A phenylalanine on an exposed loop sits at the center of this binding site, offering a flat aromatic face for a helix to rest against. It belongs to a MoaD/ThiS family protein from Burkholderiales, the target of a 68-residue minibinder. All structures and outcomes described here are predicted by a model, and none has been measured.

Target sequence: MSLPNDPDDAPTSLSFTVTVNAQARTLPAASTLADLMALIGETSTATAPATATAVNGEFVPISRRAARTLREGDQVTCFQLIVGG

Starting binder sequence: SNSDRITPEEFKRFFEEQLKKNPALKEYETPVKILIKGAEKGEEEAFDFMDLMKEKIEALVKAAEENQ

Modelled complex:
Amino acid sequence: MSLPNDPDDAPTSLSFTVTVNAQARTLPAASTLADLMALIGETSTATAPATATAVNGEFVPISRRAARTLREGDQVTCFQLIVGG
Amino acid sequence: SNSDRITPEEFKRFFEEQLKKNPALKEYETPVKILIKGAEKGEEEAFDFMDLMKEKIEALVKAAEENQ
């Protein structure tokens, strides 16, 4: 019962899993919300500024996505307010 | 203009009324709740997104009403 978490002693090289609109996605350790946005829709954020995001139901403004570090099990919601472009 | 910025409460009422007119708006329920909470916490960008959402919803509802 007192066993530590042995196998996960590997540091930040590990990946972790979040959900994006209920779909699982694997990210490298220390990934931010901005990193996630680039991974799933890289050019759309630059040309579609009306994409809004939240983590665990909490709104994250575009200006703070790069500072929002994601963690195992985070639930990310992305929604576009303007289609096209 | 910032004479009458919509409040989170007014935006919620607006959305609920529009949802009755256009059930396809149900997919926006979660995004609307998120924006309302952000605006209640003072996030200025949440107000910007509420403005965009309101304009989009108004256009969608008008298009649906004119369709028939």

That phenylalanine is the target's F59, and with F79 and L81 it forms a hydrophobic patch. The binder covers the patch with P31, I34 and L35 from helix 2, and with A46, F49, L52 and M53 from helix 3. At the rim, binder K41 and E43 form salt bridges with target E58 and R64, respectively, and binder E45 hydrogen-bonds to the backbone of target I62. Each mutant is built on and compared with the working design, meaning the best so far, which at first is the starting binder.

The first mutant combines T30->E in helix 2 with E43->D in the loop that follows, and predicted affinity stays about the same. Position 30 has no lasting contact with the target in either form. D43 still rests against target F59 and P61 but, being a methylene shorter than glutamate, loses the salt bridge to R64. Meanwhile, binder E45 gains a hydrogen bond to the backbone of target S63, and binder L52 reaches target P49. These gains may offset the loss, or the salt bridge may be worth little. Neither mutation is kept.

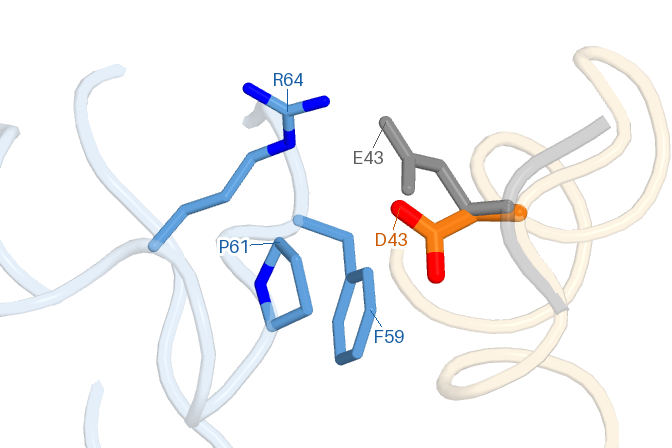
E43->D beside target F59, P61 and R64, with the old side chain in gray, the new one in orange and the target's residues in blue. Here and below, any dashes link polar atoms that lie close in one sampled model; a bond that most other predictions lack is treated as absent in the text.

K33->R, in helix 2, leaves predicted binding essentially unchanged. The swap preserves the positive charge, and neither side chain engages the target in a sustained way. The starting binder remains the working design.

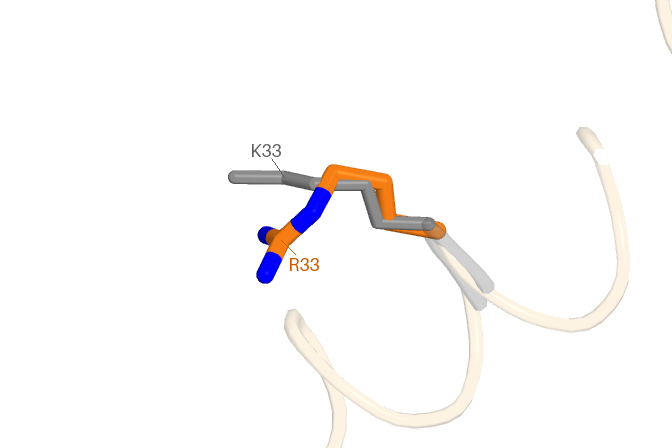
K33->R, with no target residue near enough to be drawn.

Making E45->I and M53->W together in helix 3 gives a far poorer predicted binder. Beforehand, E45 lies against target F59 and P61 and bonds to the I62 backbone, while M53 meets target F79 and L81. Afterward, the binder cannot be placed reliably on the target. Isoleucine has no side-chain group to make that hydrogen bond, and tryptophan may be too bulky for the space a flexible methionine fills. Either could be responsible, and both are dropped.

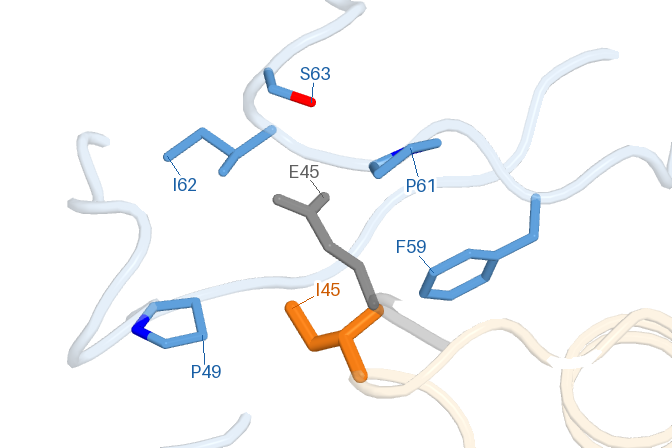
E45->I with target F59, P61, I62 and S63.

With E43->R in the loop and A46->I in helix 3, predicted affinity decreases sharply. No dependable binding arrangement emerges, so any explanation rests on the old contacts. Arginine puts a positive charge where E43 pairs with target R64, which could turn attraction into repulsion. Isoleucine adds a branched side chain where alanine's methyl group already reaches target F59, which could crowd the ring. The working design is unchanged.

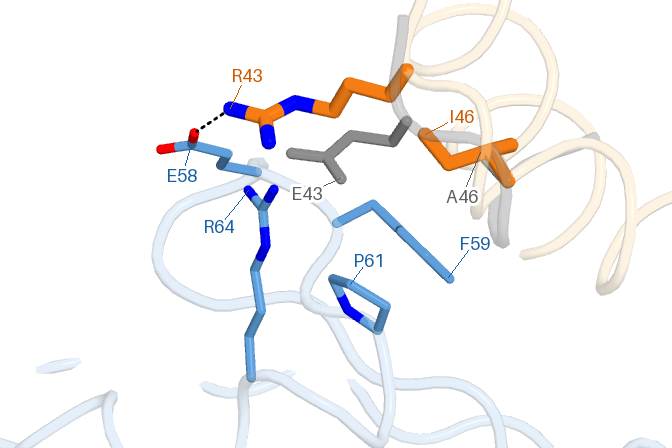
E43->R and A46->I near target E58, F59, P61 and R64.

S3->P, near the binder's N terminus, and K41->R, in helix 2, are together predicted to neither stabilize nor destabilize the complex appreciably. Position 3 has no regular partner on the target, and R41 makes the same salt bridge to target E58 as the lysine does. Either positive side chain seems to serve, and the pair is not adopted.

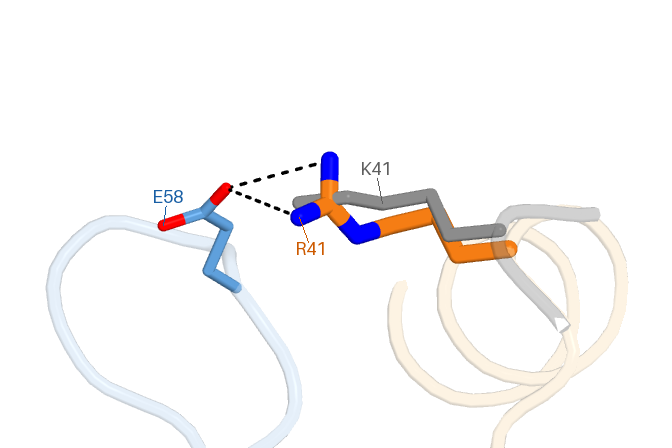
K41->R next to target E58.

The mutant carrying P31->N and K33->R, both in helix 2, is a better predicted binder. N31 sits against target F79, as the proline does, and R33 still has no persistent target contact. Because K33->R alone makes little difference, the gain probably comes from N31, though the two could act together. The contacts do not reveal why; perhaps a small polar residue without proline's rigid ring suits this edge of the patch. Both mutations enter the working design.

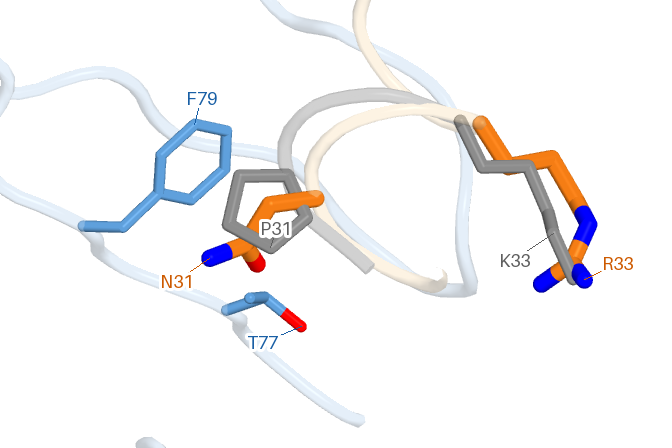
P31->N and K33->R with target T77 and F79.

E45->I paired with M53->V is predicted to destabilize the complex greatly. The binder settles into a different orientation. Position 45 leaves target F59, P61 and I62, giving up its backbone hydrogen bond, and lands on target F79. Position 53 moves the opposite way, from target F79 and L81 to F59. Losing a polar anchor while shortening a hydrophobic side chain may leave helix 3 with little to hold it in register. Both mutations are discarded.

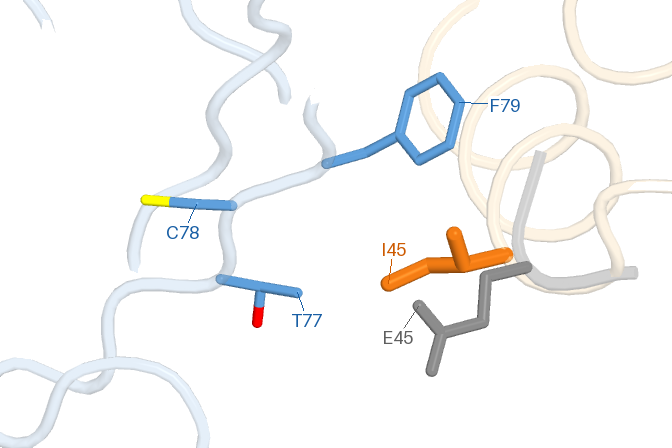
E45->I in a superposition of the two binders, with target T77, C78 and F79.

Combining L35->F in helix 2 with L52->E in helix 3 decreases predicted affinity by a wide margin. F35 keeps the leucine's contacts with target F59 and F79 and extends to A52 and L81, but binder I34 loses touch with target T77. E52 remains against target L81, now bringing a charge to a hydrophobic neighbor. The ring may disturb the fit, or the carboxylate may be costly to shield from water. Touching more of the target does not guarantee a gain, and the pair is rejected.

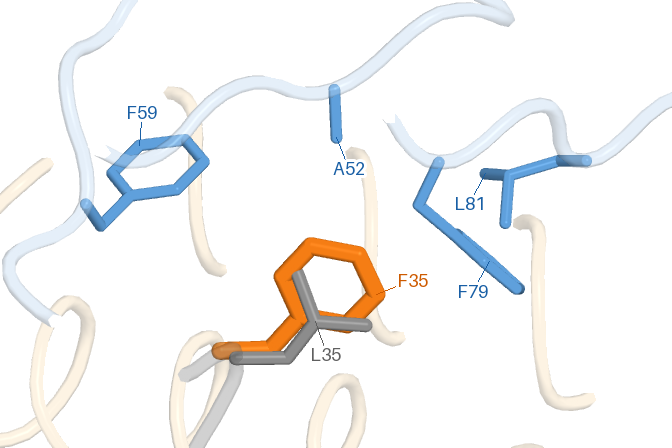
L35->F among target A52, F59, F79 and L81.

On its own, N31->F makes a poorer predicted binder. The phenylalanine retains the contact with target F79 and adds one with T77, so lost packing is not the explanation. This single mutation suggests that a large aromatic group fits this edge less well than a small amide. N31 stays.

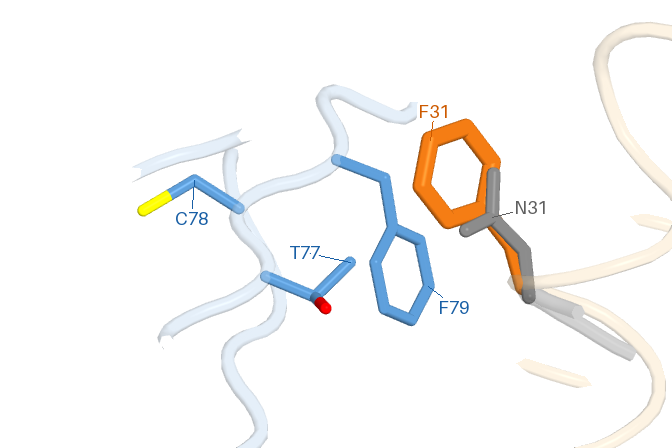
N31->F beside target T77, C78 and F79.

N31->L and I34->L, both in helix 2, are predicted to destabilize the complex severely. L31 still meets target F79. L34 keeps target A54, G57 and F79 but lets go of F59 and T77, and binder L35 and M53 both come away from target F79. Binder T30 now touches that ring, and binder E45 gains hydrogen bonding to target S63, without making up the difference. Leucine and isoleucine are the same size but branch at different carbons, so shape may matter at position 34, although L31 could share the blame. Neither is retained.

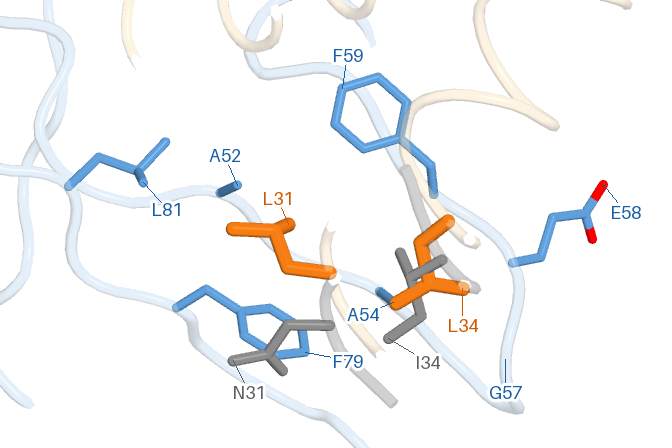
I34->L and N31->L with target A54, G57, F59 and F79.

When F49->G is made in helix 3, predicted affinity increases. The phenylalanine spreads across target A50, T51, A52, F59 and L81, whereas glycine only grazes L81. Other contacts adjust: binder L35 reaches target L81 and binder K56 reaches target I82, while binder I34 loses target G57. A plausible reading is that the large ring, for all its contacts, keeps the surrounding residues from seating well. G49 joins the working design.

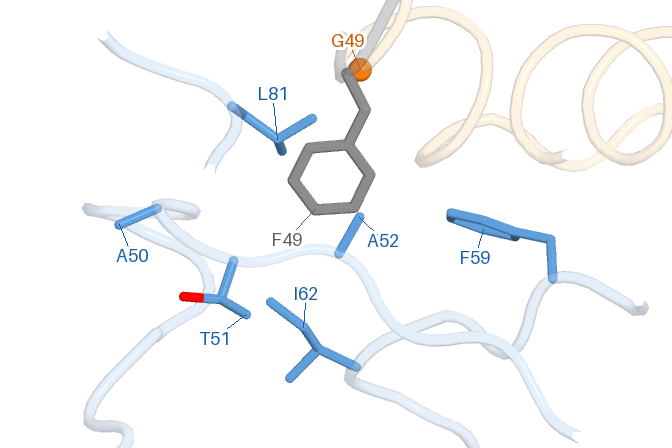
F49->G with target A50, T51, A52, F59 and L81.

T7->S, in the binder's N-terminal loop, yields about as good a predicted binder as before. This is a conservative swap at a position with no stable target contact in either version. The working design keeps T7.

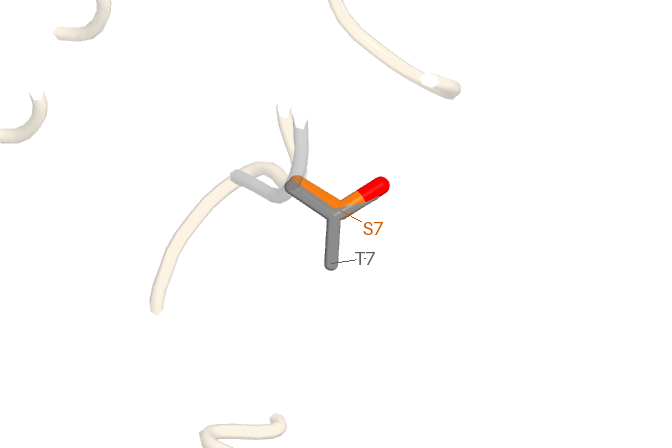
T7->S, with no target residue within drawing range.

Introducing I34->F and G38->S into helix 2 produces a much poorer predicted binder. The mutant has no trustworthy position on the target. In the working design, I34 nestles among target A54, F59, T77 and F79, and G38 just brushes target F59. Both mutations add volume close to that ring, so crowding by either is a reasonable guess. They are set aside.

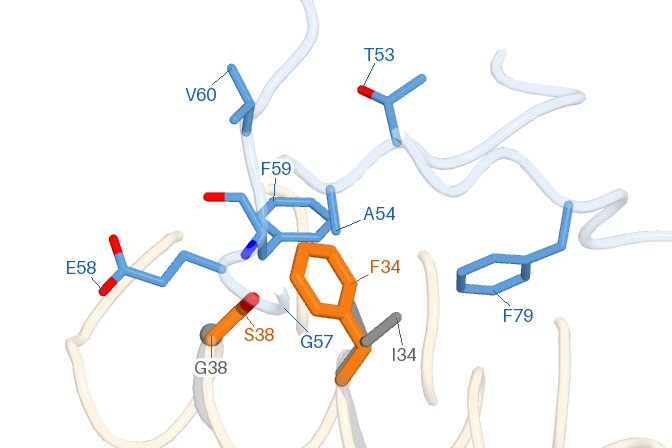
I34->F and G38->S in a superposed view with target A54, G57, F59 and F79.

For N31->L with A46->L, predicted affinity decreases steeply. N31 and A46 normally lie against target F79 and F59, respectively, but with the leucines the model finds no convincing complex. The result echoes the earlier mutant containing A46->I and fits the idea of limited room over target F59. However, N31->L has also appeared in a much weaker predicted binder, so the cause remains open. Neither mutation is carried forward.

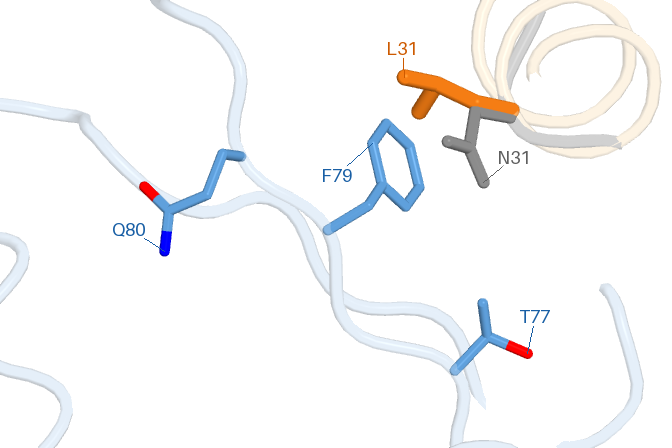
N31->L in an overlay with target T77, F79 and Q80.

N31->E together with G49->V is predicted to destabilize the complex. E31 stays on target F79, and V49 recovers part of the old phenylalanine's footprint, touching target A52, F59 and L81. The adjustments seen with glycine reverse: binder I34 regains target G57, while binder L35 and K56 lose target L81 and I82, respectively. This fits the idea that hydrophobic bulk at position 49 hinders seating, though the new charge at position 31 may contribute. N31 and G49 remain.

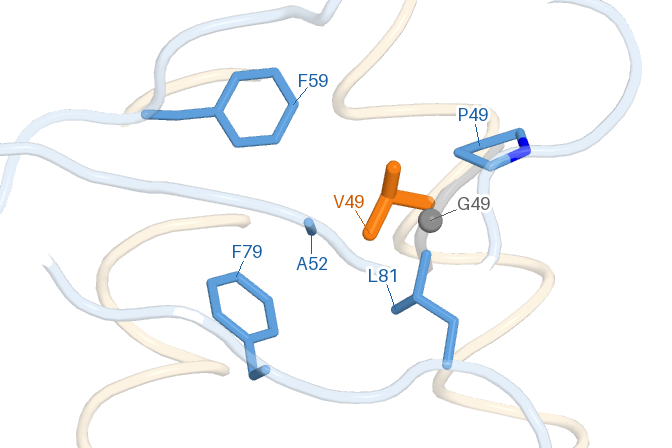
G49->V near target A52, F59, F79 and L81.

Pairing N31->L with L52->I gives a far poorer predicted binder. The mutated positions keep their partners, target F79 and L81, and the differences appear elsewhere. Binder L35 loses target L81, binder M53 loses target F79, and binder I34 picks up target G57. Isoleucine's branch close to the backbone might nudge helix 3, or L31 might unsettle the packing around target F79. The working design stands.

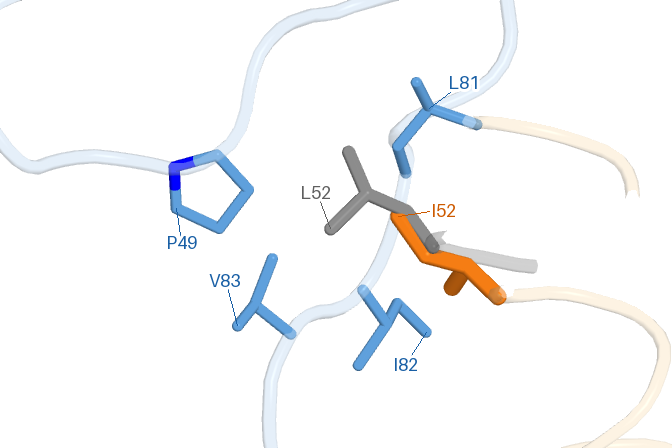
L52->I with target P49, L81, I82 and V83.

G49->D and E55->K, both in helix 3, are predicted to stabilize the complex. D49 makes fuller contact with target L81 than glycine does, without extending to target A52 and F59 as phenylalanine and valine do. Binder L35 loses its own contact with target L81, so that contact is apparently dispensable. Position 55 has no consistent target partner, but reversing its charge could alter the electrostatics of the helix. The gain cannot be assigned to one mutation, and both pass into the working design.

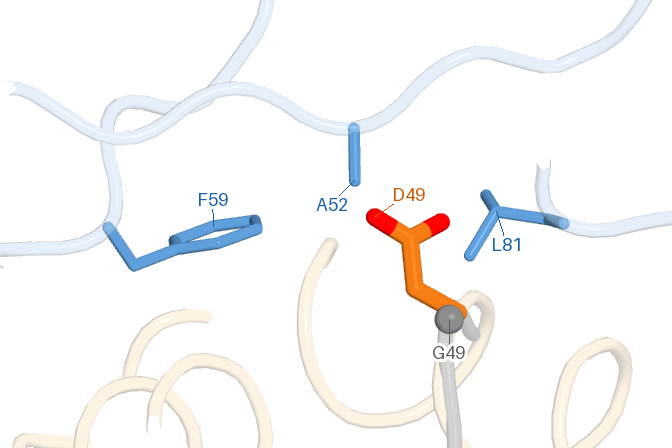
G49->D beside target A52, F59 and L81.

With K56->M alone, in helix 3, predicted affinity decreases greatly. The lysine does two jobs: its hydrocarbon stem lies along target L81, I82 and V83, and its amino group hydrogen-bonds to the backbone of target Q80. Methionine is similar in length but cannot donate that bond. It ends up on target F79 as the binder shifts, which suggests that the polar tip helps locate the helix. K56 is retained.

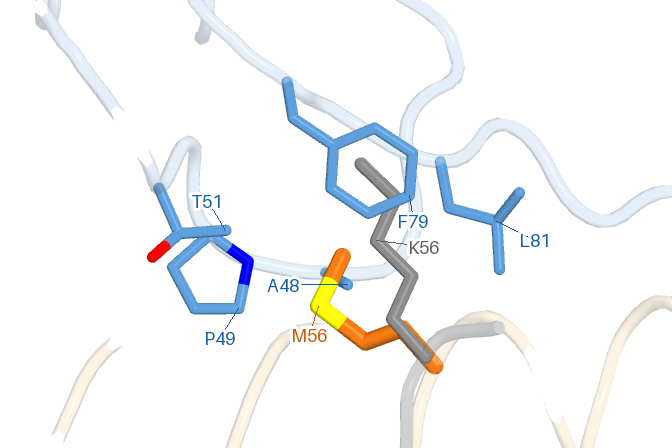
K56->M in a superposition of the two binders, with target P49, T51, F79 and L81.

A46->M with L60->V, also in helix 3, is predicted to destabilize the complex strongly. The binder's placement becomes too uncertain to read contacts from. Since L60 has no enduring target contact and A46 sits directly on target F59, the larger side chain at position 46 is the likelier cause, although valine could also weaken the helix. Neither mutation is taken up.

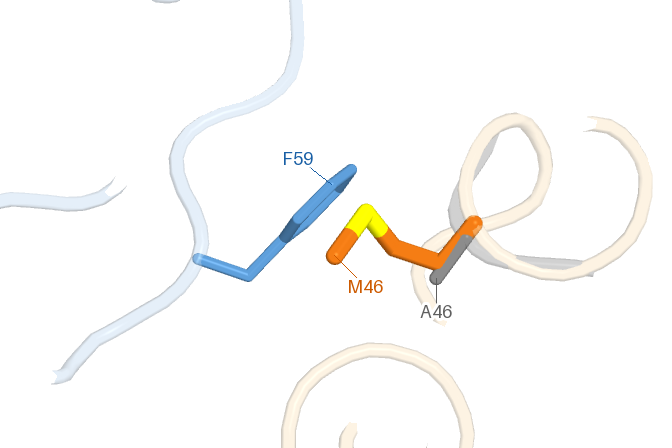
A46->M in an overlay with target F59.

The best design overall carries P31->N, K33->R, F49->D (by way of glycine) and E55->K. It is a far better predicted binder than the starting design, and its interface is modelled with confidence.

Final binder sequence: SNSDRITPEEFKRFFEEQLKKNPALKEYETNVRILIKGAEKGEEEAFDDMDLMKKKIEALVKAAEENQ

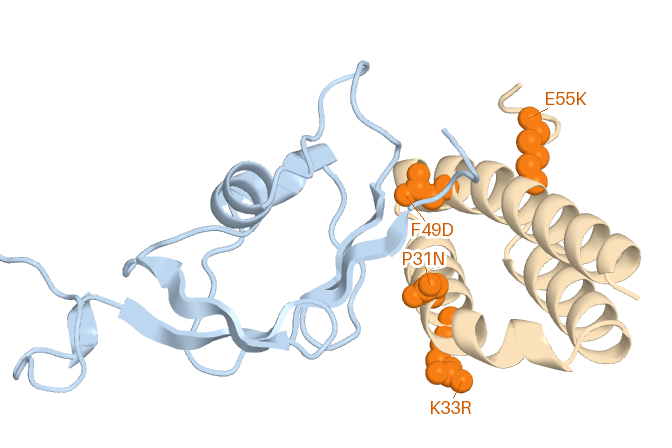
The whole final complex, with the target in pale blue, the binder in pale orange and the side chains that differ from the start as orange spheres.

Against this target, the predictions favor a close aliphatic cover over F59, F79 and L81, supplied by binder I34, L35, A46, L52 and M53. Every mutant that alters one of these is a far poorer predicted binder, although each also carries a second mutation. Added bulk is best avoided at binder positions 34, 38 and especially 46, all near target F59, and even changes of branching at 34 or 52 deserve caution. Beside that core, the predictions prefer small or polar side chains to hydrophobic ones: asparagine at binder position 31, against target F79, and glycine or aspartate at position 49, against target L81, with aspartate tested only alongside binder K55.

The favored designs also hold helix 3 with hydrogen bonds to the target's backbone, from binder E45 to target I62 and from binder K56 to target Q80. Hydrophobic replacements fare badly at both positions, with the cleanest evidence at 56. The rim is more forgiving in the predictions: lysine or arginine at binder position 41 can pair with target E58, and either acidic residue serves at position 43, where a positive charge facing target R64 is probably best avoided.